# Nanobody substitutions against a phage head closure protein

The target is the phage head closure protein of Campylobacter ureolyticus: MRVGKLRHRIEIYKFDEIFNEYGEAELKEVFVKKIWAFMDAIKGDEKYINDKQMSEVDYKFEIRFLKNLDESYFIKFKDKIFDIKSVINPYEKNERLLLNCTQRKRDYK

The starting nanobody, numbered sequentially like the target, is: QVQLVESGGGLVQAGGSLRLSCAASGSLLRYRIVGWYRQAPGKQRELVAAILSSGVILYADSVKGRFTLSRDNAKNTVYLQMNSLKPEDTAVYYCNVYGEESYWGQGTQVTVSS

Predicted complex (target, then binder):
């Protein structure tokens, strides 16, 4: 029994080439599927390595195993976008995936 | 604001190579999704290659194995190495930063002669 752990519905997306009404290529975010995930925030200490701001991982998602999911996909949840930095299959058991994600910035104003 | 400057275009014989550069100011490209597009005379703009924030690179089928996209975070620059160039690669090449506000460079002409 899993107690105290929250599950959320998240949406998995990928980038694909789409053509606008003028026939010009654009990158488009394309829906792949909606799944259940456990979600954990990454503590601030894990975001830095030797005064470098190298860690961009803000959140970790745990989902069921999905074939062919890799870092070219991203997640949408509650109007936020999370880019997948790494996909971990613990012990290669194909039971679950751990997704280390960085929240995509929307505005650089 | 993000400002993009493309360079490295020119005239080259078929089979030759060119390296395009897209240098940015006003934003760090390491956190952005950056694409190269091209538009040949009389044709619509097409995607050539894009690098995602994860580092994953997408290539158009027509350039796979010949073109290599890379990012140099220290120089805040994205490169497109174009090898084994063909006349059909002749186009204006544009650098693009993906987002709610999309930013484009001015374009750089690549001409591949027979």
């Amino acid at each position: 029994m899993r107690v105290g752990k929250l599950r959320h519905r998240i949406e998995i997306y990928k980038f694909d080439e789409i053509f606008n009404e003028y026939g010009e290529a654009e990158l488009k975010e394309v829906f792949v599927k909606k799944i259940w995930a456990f979600m954990d925030a990454i503590k601030g200490d894990e975001k830095y390595i030797n005064d470098k701001q190298m860690s961009e991982v803000d959140y970790k998602f745990e989902i069921r195993f999905l074939k062919n999911l890799d870092e070219s996909y991203f997640i949408k949840f509650k109007d936020k976008i999370f880019d997948i930095k790494s996909v971990i299959n613990p012990y290669e058991k194909n039971e679950r995936l751990l997704l280390n994600c960085t929240q995509r910035k929307r505005d650089y104003k | 604001q993000v400002q993009l400057v493309e360079s490295g275009g020119g005239l080259v014989q078929a089979g030759g190579s060119l390296r395009l550069s897209c240098a940015a100011s006003g934003s760090l490209l390491r956190y952005r999704i950056v694409g190269w597009y091209r538009q040949a005379p009389g044709k619509q703009r097409e995607l050539v290659a894009a690098i995602l924030s994860s580092g994953v690179i997408l290539y158009a089928d027509s350039v796979k194995g010949r073109f290599t996209l890379s990012r140099d975070n220290a120089k805040n620059t994205v490169y497109l190495q174009m090898n084994s160039l063909k006349p059909e690669d002749t186009a204006v090449y544009y650098c693009n930063v993906y987002g709610e506000e999309s930013y484009w460079g001015q374009g750089t002409q690549v001409t591949v002669s027979s």

All structures here are computed, and every effect on binding is a prediction drawn from them rather than a measurement.

## CDR3 and CDR2

The first round changes binder glycine 99, a CDR3 residue with no stable target contact, to tyrosine. The substitution seems to enhance predicted affinity, and the variant becomes the incumbent, the design on which further substitutions are made. Tyr99 lies against target Arg106 and the nanobody repositions. Binder Leu29 gains a backbone hydrogen bond to target Arg104, and binder Arg32 reaches target Phe15 and Glu29, while binder Tyr98 leaves target Leu27 and Glu29. The benefit may come as much from the new pose as from the ring's own contact.

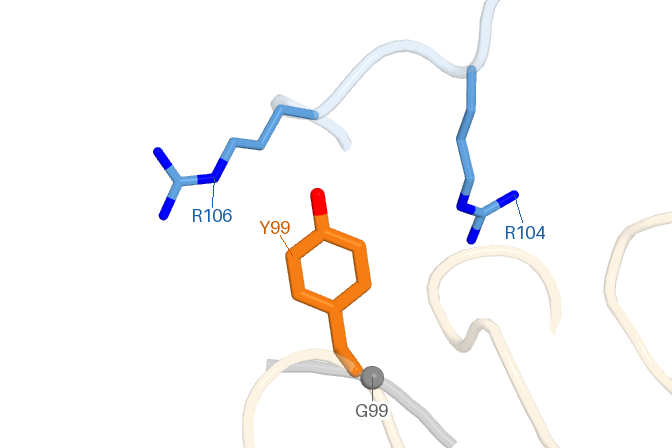
Glycine 99 to tyrosine near target Arg104 and Arg106, with the old side chain gray, the new one orange and target residues blue. Throughout, dashed lines are the polar contacts of just the one model drawn; the discussion ignores those that don't recur across predictions.

In CDR2, serine 54 hydrogen-bonds to the backbone of target Glu71 and, through its own backbone, to target Lys85. It is changed to arginine. Bearing this substitution, the binder is predicted to bind much less strongly. Arg54 only grazes target Glu71, Ile84 and Lys85, and neighboring binder Ser53 loses its bond to target Asp83. The long side chain probably cannot fit where the small hydroxyl does.

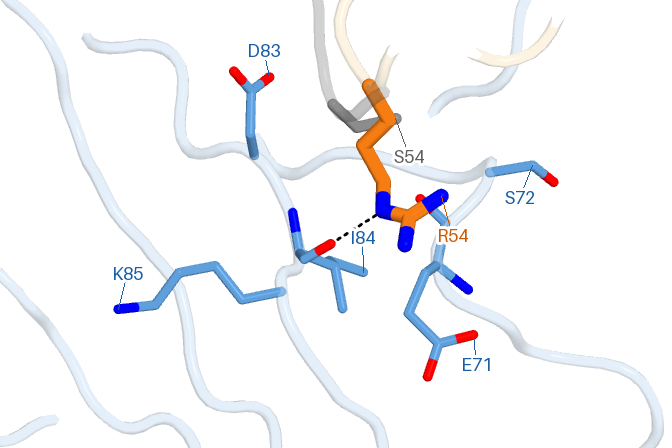
Serine 54 to arginine, with target Glu71, Ser72, Asp83, Ile84 and Lys85.

Binder serine 53, which hydrogen-bonds to target Asp83, is next changed to isoleucine. The computed outcome is a large loss of binding. Ile53 rests against target Asp83 and Arg104 but offers no side-chain hydrogen bond, so it likely covers a carboxylate while depriving it of a polar partner.

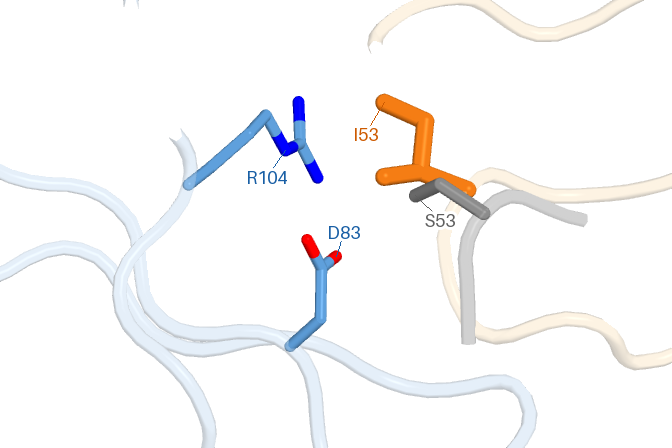
Serine 53 to isoleucine, with target Asp83 and Arg104.

## The loops around target Arg104 and Asp83

Tyrosine 31 in CDR1, whose backbone hydrogen-bonds to target Arg104, is changed to glutamate. The variant shows far poorer predicted binding. No reliable pose emerges, so contacts cannot explain the result. The ring may help shape CDR1, even though the bond to the target uses only backbone.

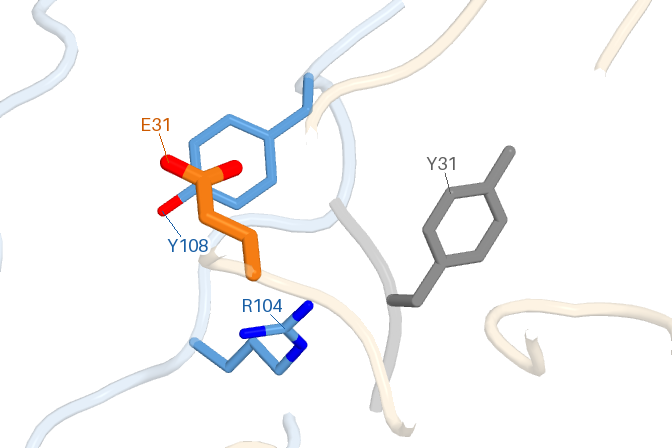
Tyrosine 31 to glutamate, overlaid on the incumbent's pose, with target Arg104 and Tyr108.

Glutamate 100 in CDR3 forms a salt bridge with target Arg106 and is changed to glutamine. For this variant, predicted affinity stays about level, and the incumbent is retained. Gln100 makes no lasting target contact, and the salt bridge from binder Arg45 to target Glu26 also disappears. These charge pairs seem to contribute little, as is common when water competes for them.

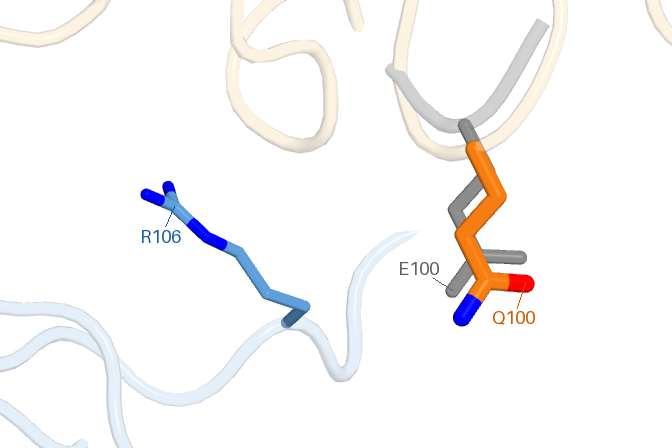
Glutamate 100 to glutamine, with target Arg106.

Binder serine 54, bonded to target Glu71 and Lys85, is now changed to asparagine. This seems to diminish predicted affinity, though less than arginine does. Asn54 hydrogen-bonds to the backbone of target Glu71 and Ile84 and touches Asp83, but the Lys85 bond is gone, as is the packing of binder Arg32 against target Glu29. The cost grows with side-chain size, suggesting that space is tight.

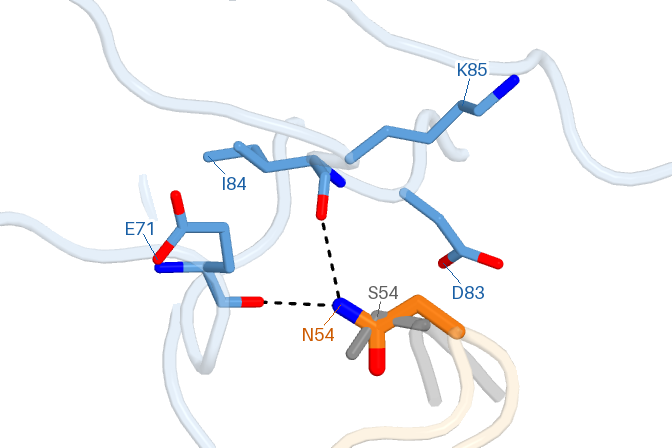
Serine 54 to asparagine, with target Glu71, Asp83, Ile84 and Lys85.

Arginine 30 in CDR1 leans on target Tyr108 and makes a backbone hydrogen bond to target Arg104. It is changed to tryptophan. With this substitution, the binder is expected to bind more strongly, and it becomes the incumbent. Trp30 packs against target Lys52, Met54 and Arg106, with a backbone bond to Arg106. A broad indole plausibly suits methionine and the hydrocarbon stems of basic residues, and it removes a positive charge from an already positive region.

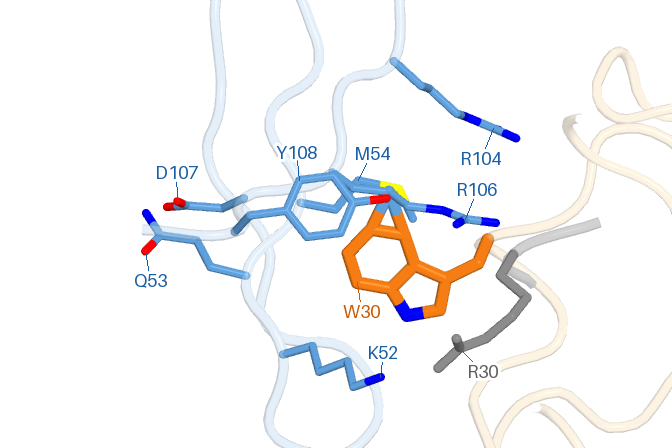
Arginine 30 to tryptophan, with target Lys52, Met54, Arg104, Arg106 and Tyr108.

Nearby, binder arginine 32 lies against target Phe15, Phe74 and Ile81 and forms a salt bridge with target Glu29. It is changed to methionine. The modeled outcome is a severe loss of binding. Met32 finds no consistent contact, the pose moves, and binder Trp30 leaves target Lys52 and Arg106. Arginine apparently serves both to cover a hydrophobic patch and to pair with the acid beside it, and methionine cannot supply the charge.

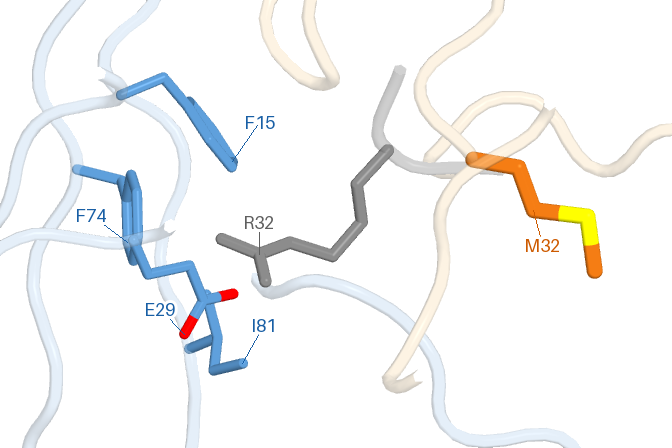
Arginine 32 to methionine, with target Phe15, Glu29, Phe74 and Ile81.

Binder serine 53 now bonds to target Asp83 and, through its backbone, to target Lys85 and Arg104. This round changes it to arginine. The variant shows better predicted binding and takes over as incumbent. Arg53 forms a salt bridge with target Asp83, keeps the Lys85 bond and packs against target Arg104 despite their like charges. Elsewhere, binder Leu29 gains target Met54, binder Trp30 trades target Lys52 for Lys105, and binder Tyr99 leaves target Arg106. Unlike isoleucine, arginine adds bulk while giving the aspartate a partner, which probably outweighs the repulsion.

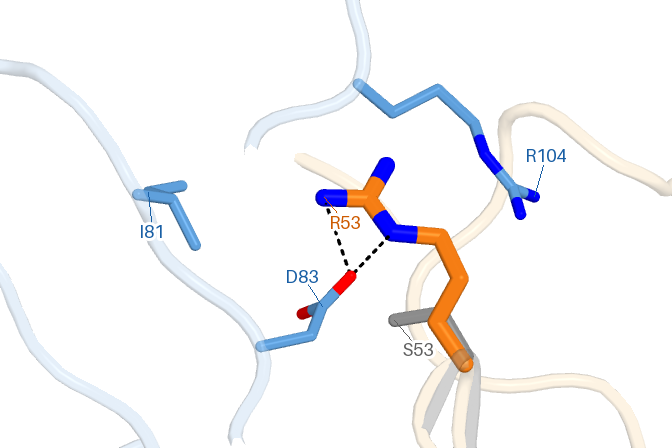
Serine 53 to arginine, with target Ile81, Asp83 and Arg104.

## Packing around target Phe15 and Met54

Leucine 52 in CDR2 sits against target Phe15 and Ser72 and is changed to asparagine. For this variant, computed affinity falls steeply. The complex has no dependable pose to inspect, but a polar amide is plausibly a poor replacement for hydrocarbon beside a phenyl ring.

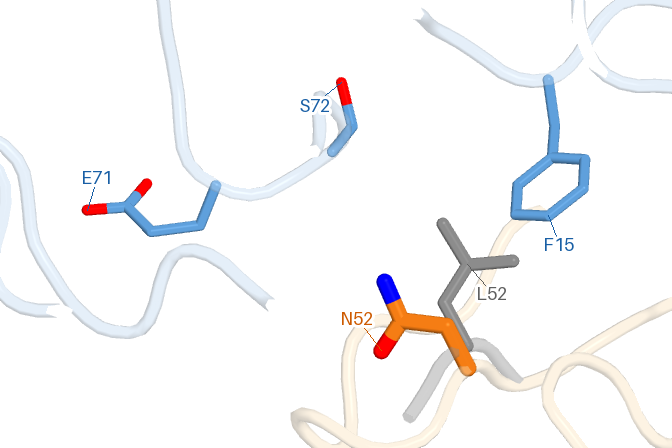
Leucine 52 to asparagine, overlaid on the incumbent's pose, with target Phe15, Glu71 and Ser72.

The same leucine 52, against target Phe15 and Ser72, is then changed to isoleucine. This seems to diminish predicted affinity greatly. Ile52 touches the same target residues, so local contacts do not explain the drop. Farther off, binder Leu29 loses target Met54 and binder Trp30 loses target Lys105. Branching next to the backbone may alter how the nanobody seats, implying that shape matters as well as hydrophobicity.

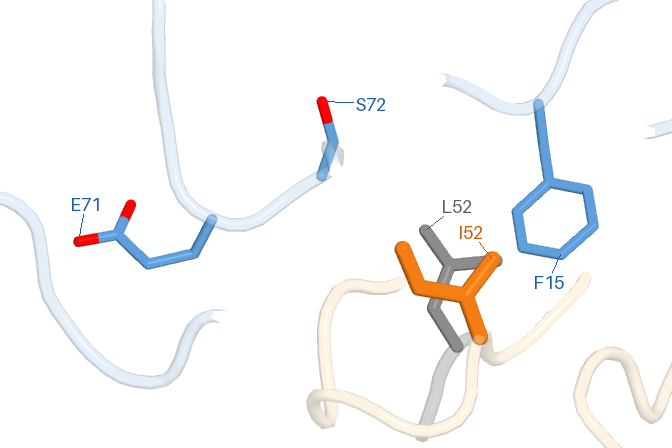
Leucine 52 to isoleucine, with target Phe15, Glu71 and Ser72.

Binder tryptophan 30, now spanning target Met54, Arg104, Lys105 and Arg106, is changed to leucine. Bearing leucine, the binder is predicted to bind less strongly. Leu30 reaches only Met54 and Arg106 of that group. Since tryptophan outperforms both arginine and leucine, its wide, flat surface is the likely advantage.

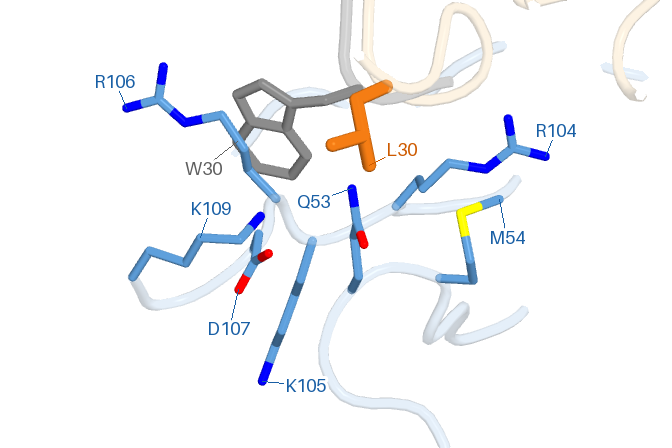
Tryptophan 30 to leucine, with target Met54, Arg104, Lys105 and Arg106.

Binder tyrosine 99, which at this stage only brushes target Ile81, is changed back to glycine. The predicted outcome is a large loss of binding. Gly99 has no stable contact and the pose shifts. Binder Tyr98 returns to target Leu27 and Glu29, while binder Leu29 loses target Met54 and Arg104. This largely reverses the first round's rearrangement, suggesting that tyrosine supports the pose, perhaps by restraining CDR3.

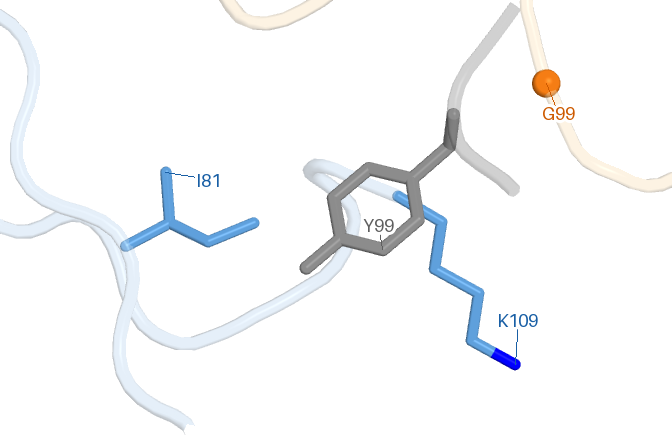
Tyrosine 99 to glycine, with target Ile81 and Lys109.

Arginine 32 to methionine is tried again, now alongside binder Arg53. Arg32 still contacts target Phe15, Phe74 and Ile81 and pairs with target Glu29. The variant shows much poorer computed binding. Met32 again fails to engage, the nanobody moves, and binder Leu29 and Trp30 lose contacts. The similar result in both backgrounds supports the idea that Arg32 anchors CDR1.

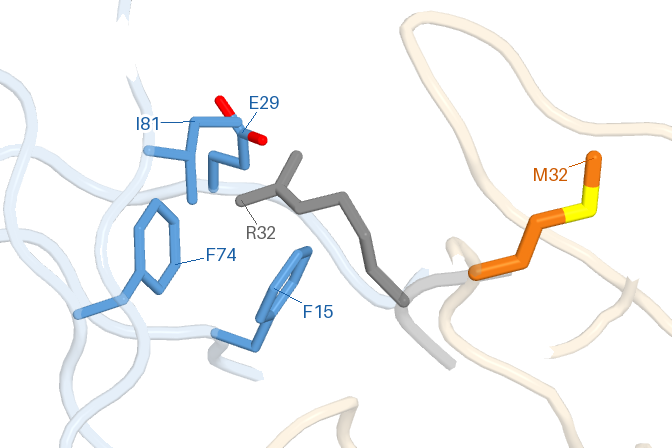
Arginine 32 to methionine in the Arg53 background, with target Phe15, Glu29, Phe74 and Ile81.

## CDR2 and the target's strands

Binder arginine 53, which pairs with target Asp83, packs against Arg104 and bonds to Lys85, is changed to histidine. For this variant, predicted affinity falls sharply. His53 instead touches target Phe15, Phe74 and Asp83 and hydrogen-bonds to the backbone of target Glu71 and Tyr73, while binder Arg32 picks up a salt bridge with Asp83. The new contacts do not compensate. Like isoleucine, histidine makes no polar bond to Asp83 here, which probably distinguishes both from serine and arginine.

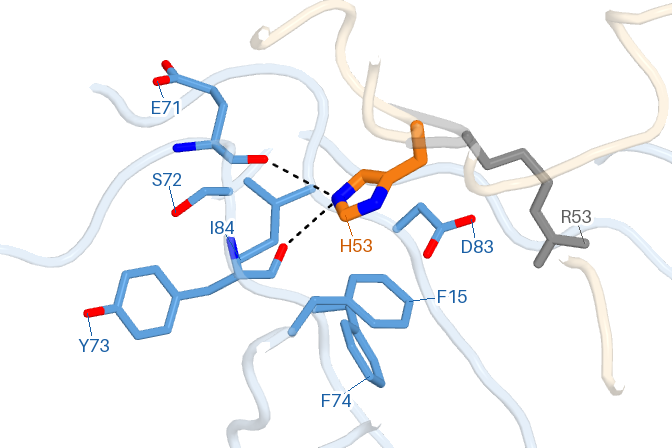
Arginine 53 to histidine, with target Phe15, Glu71, Tyr73, Phe74 and Asp83.

Binder leucine 52, still against target Phe15 and Ser72, is changed to arginine. The substitution seems to reduce predicted affinity drastically. No trustworthy pose is found, so the reason is uncertain, but a long, charged side chain may not fit a site that tolerates even isoleucine poorly.

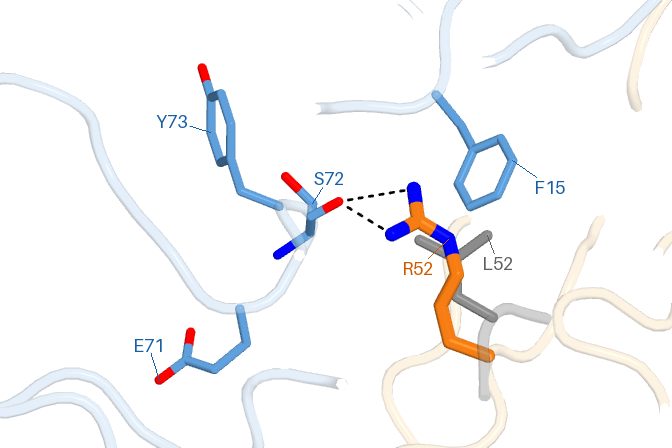
Leucine 52 to arginine, with target Phe15, Glu71, Ser72 and Tyr73.

Leucine 58 in CDR2, in only marginal contact with target Leu27, is changed to valine. With valine, the binder is expected to bind far less strongly. Val58 has no persistent contact, binder Arg53 loses its bond to target Lys85, and binder Arg45 loses a bond to the backbone of target Ala25. The small local change hardly explains so large an effect, and Leu58 may instead help position its neighbors.

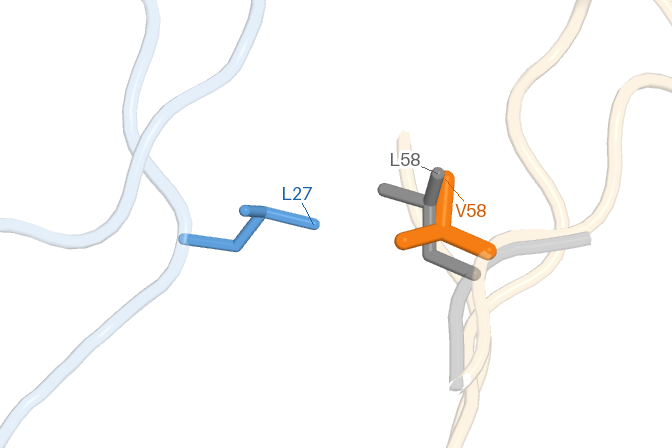
Leucine 58 to valine, with target Leu27.

Binder leucine 52 is next changed to proline, again at the contact with target Phe15 and Ser72. The computed outcome is a major loss of binding. Pro52 keeps Phe15 but not Ser72, binder Arg53 loses its salt bridge with target Asp83, and binder Arg32 comes near the like-charged target Lys76. Proline's constrained backbone likely distorts CDR2, consistent with a need for leucine's particular shape.

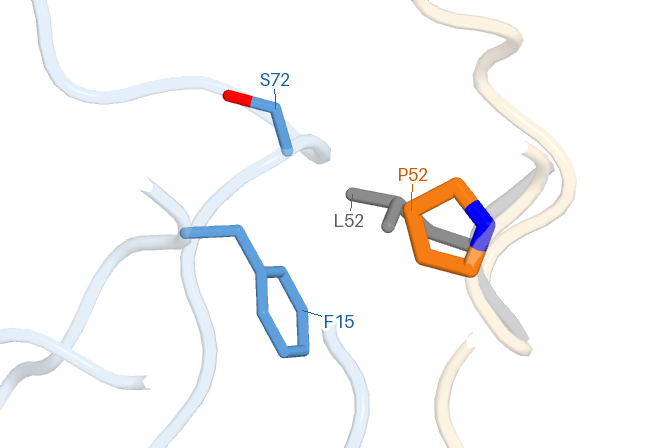
Leucine 52 to proline, with target Phe15 and Ser72.

Tyrosine 98 in CDR3, which rests on target Phe15, is changed to glutamine. The variant shows far poorer predicted binding. Gln98 hydrogen-bonds to the backbone of target Leu27 but leaves Phe15. In the binder's framework, Tyr37 and Trp104 lose target Glu26, and Arg45 loses a bond to target Ala25. The aromatic contact apparently matters more than the added hydrogen bond.

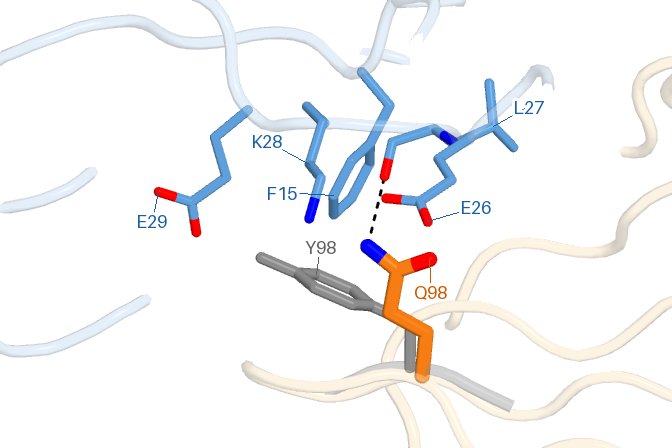
Tyrosine 98 to glutamine, with target Phe15, Glu26, Leu27, Lys28 and Glu29.

## What the target asks of a binder

The best design carries glycine 99 to tyrosine, arginine 30 to tryptophan and serine 53 to arginine. It has a confidently modeled interface and is predicted to bind far better than the starting nanobody.

Its sequence is: QVQLVESGGGLVQAGGSLRLSCAASGSLLWYRIVGWYRQAPGKQRELVAAILRSGVILYADSVKGRFTLSRDNAKNTVYLQMNSLKPEDTAVYYCNVYYEESYWGQGTQVTVSS

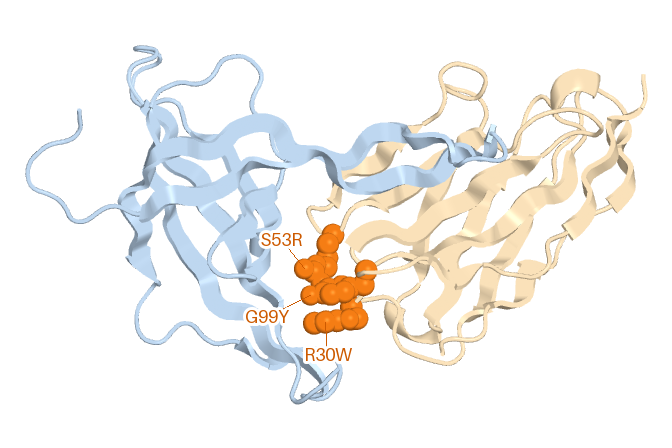
The final complex, with the target pale blue, the binder pale orange and side chains that differ from the start as orange spheres.

The predictions favor close packing around target Phe15, supplied by binder Leu52, Tyr98 and Arg32, the last also pairing with target Glu29. They favor a broad aromatic at binder position 30, across target Met54 and Arg104 to Arg106, and a partner for target Asp83 at position 53, where arginine does best. Position 54 suits a small serine. Tyr31, Leu58 and Tyr99 appear worth keeping despite modest direct contacts, whereas the charge at position 100 seems dispensable. Binder framework residues Tyr37, Gln44, Arg45 and Trp104 line target Gly23 to Leu27, but their preferences are untested.

The predictions disfavor enlarging position 54, removing the charge at 32, and placing bulk at 53 that does not bond to target Asp83. They also argue against assuming that a conservative substitution is safe, since even isoleucine for leucine 52 carries a large computed cost.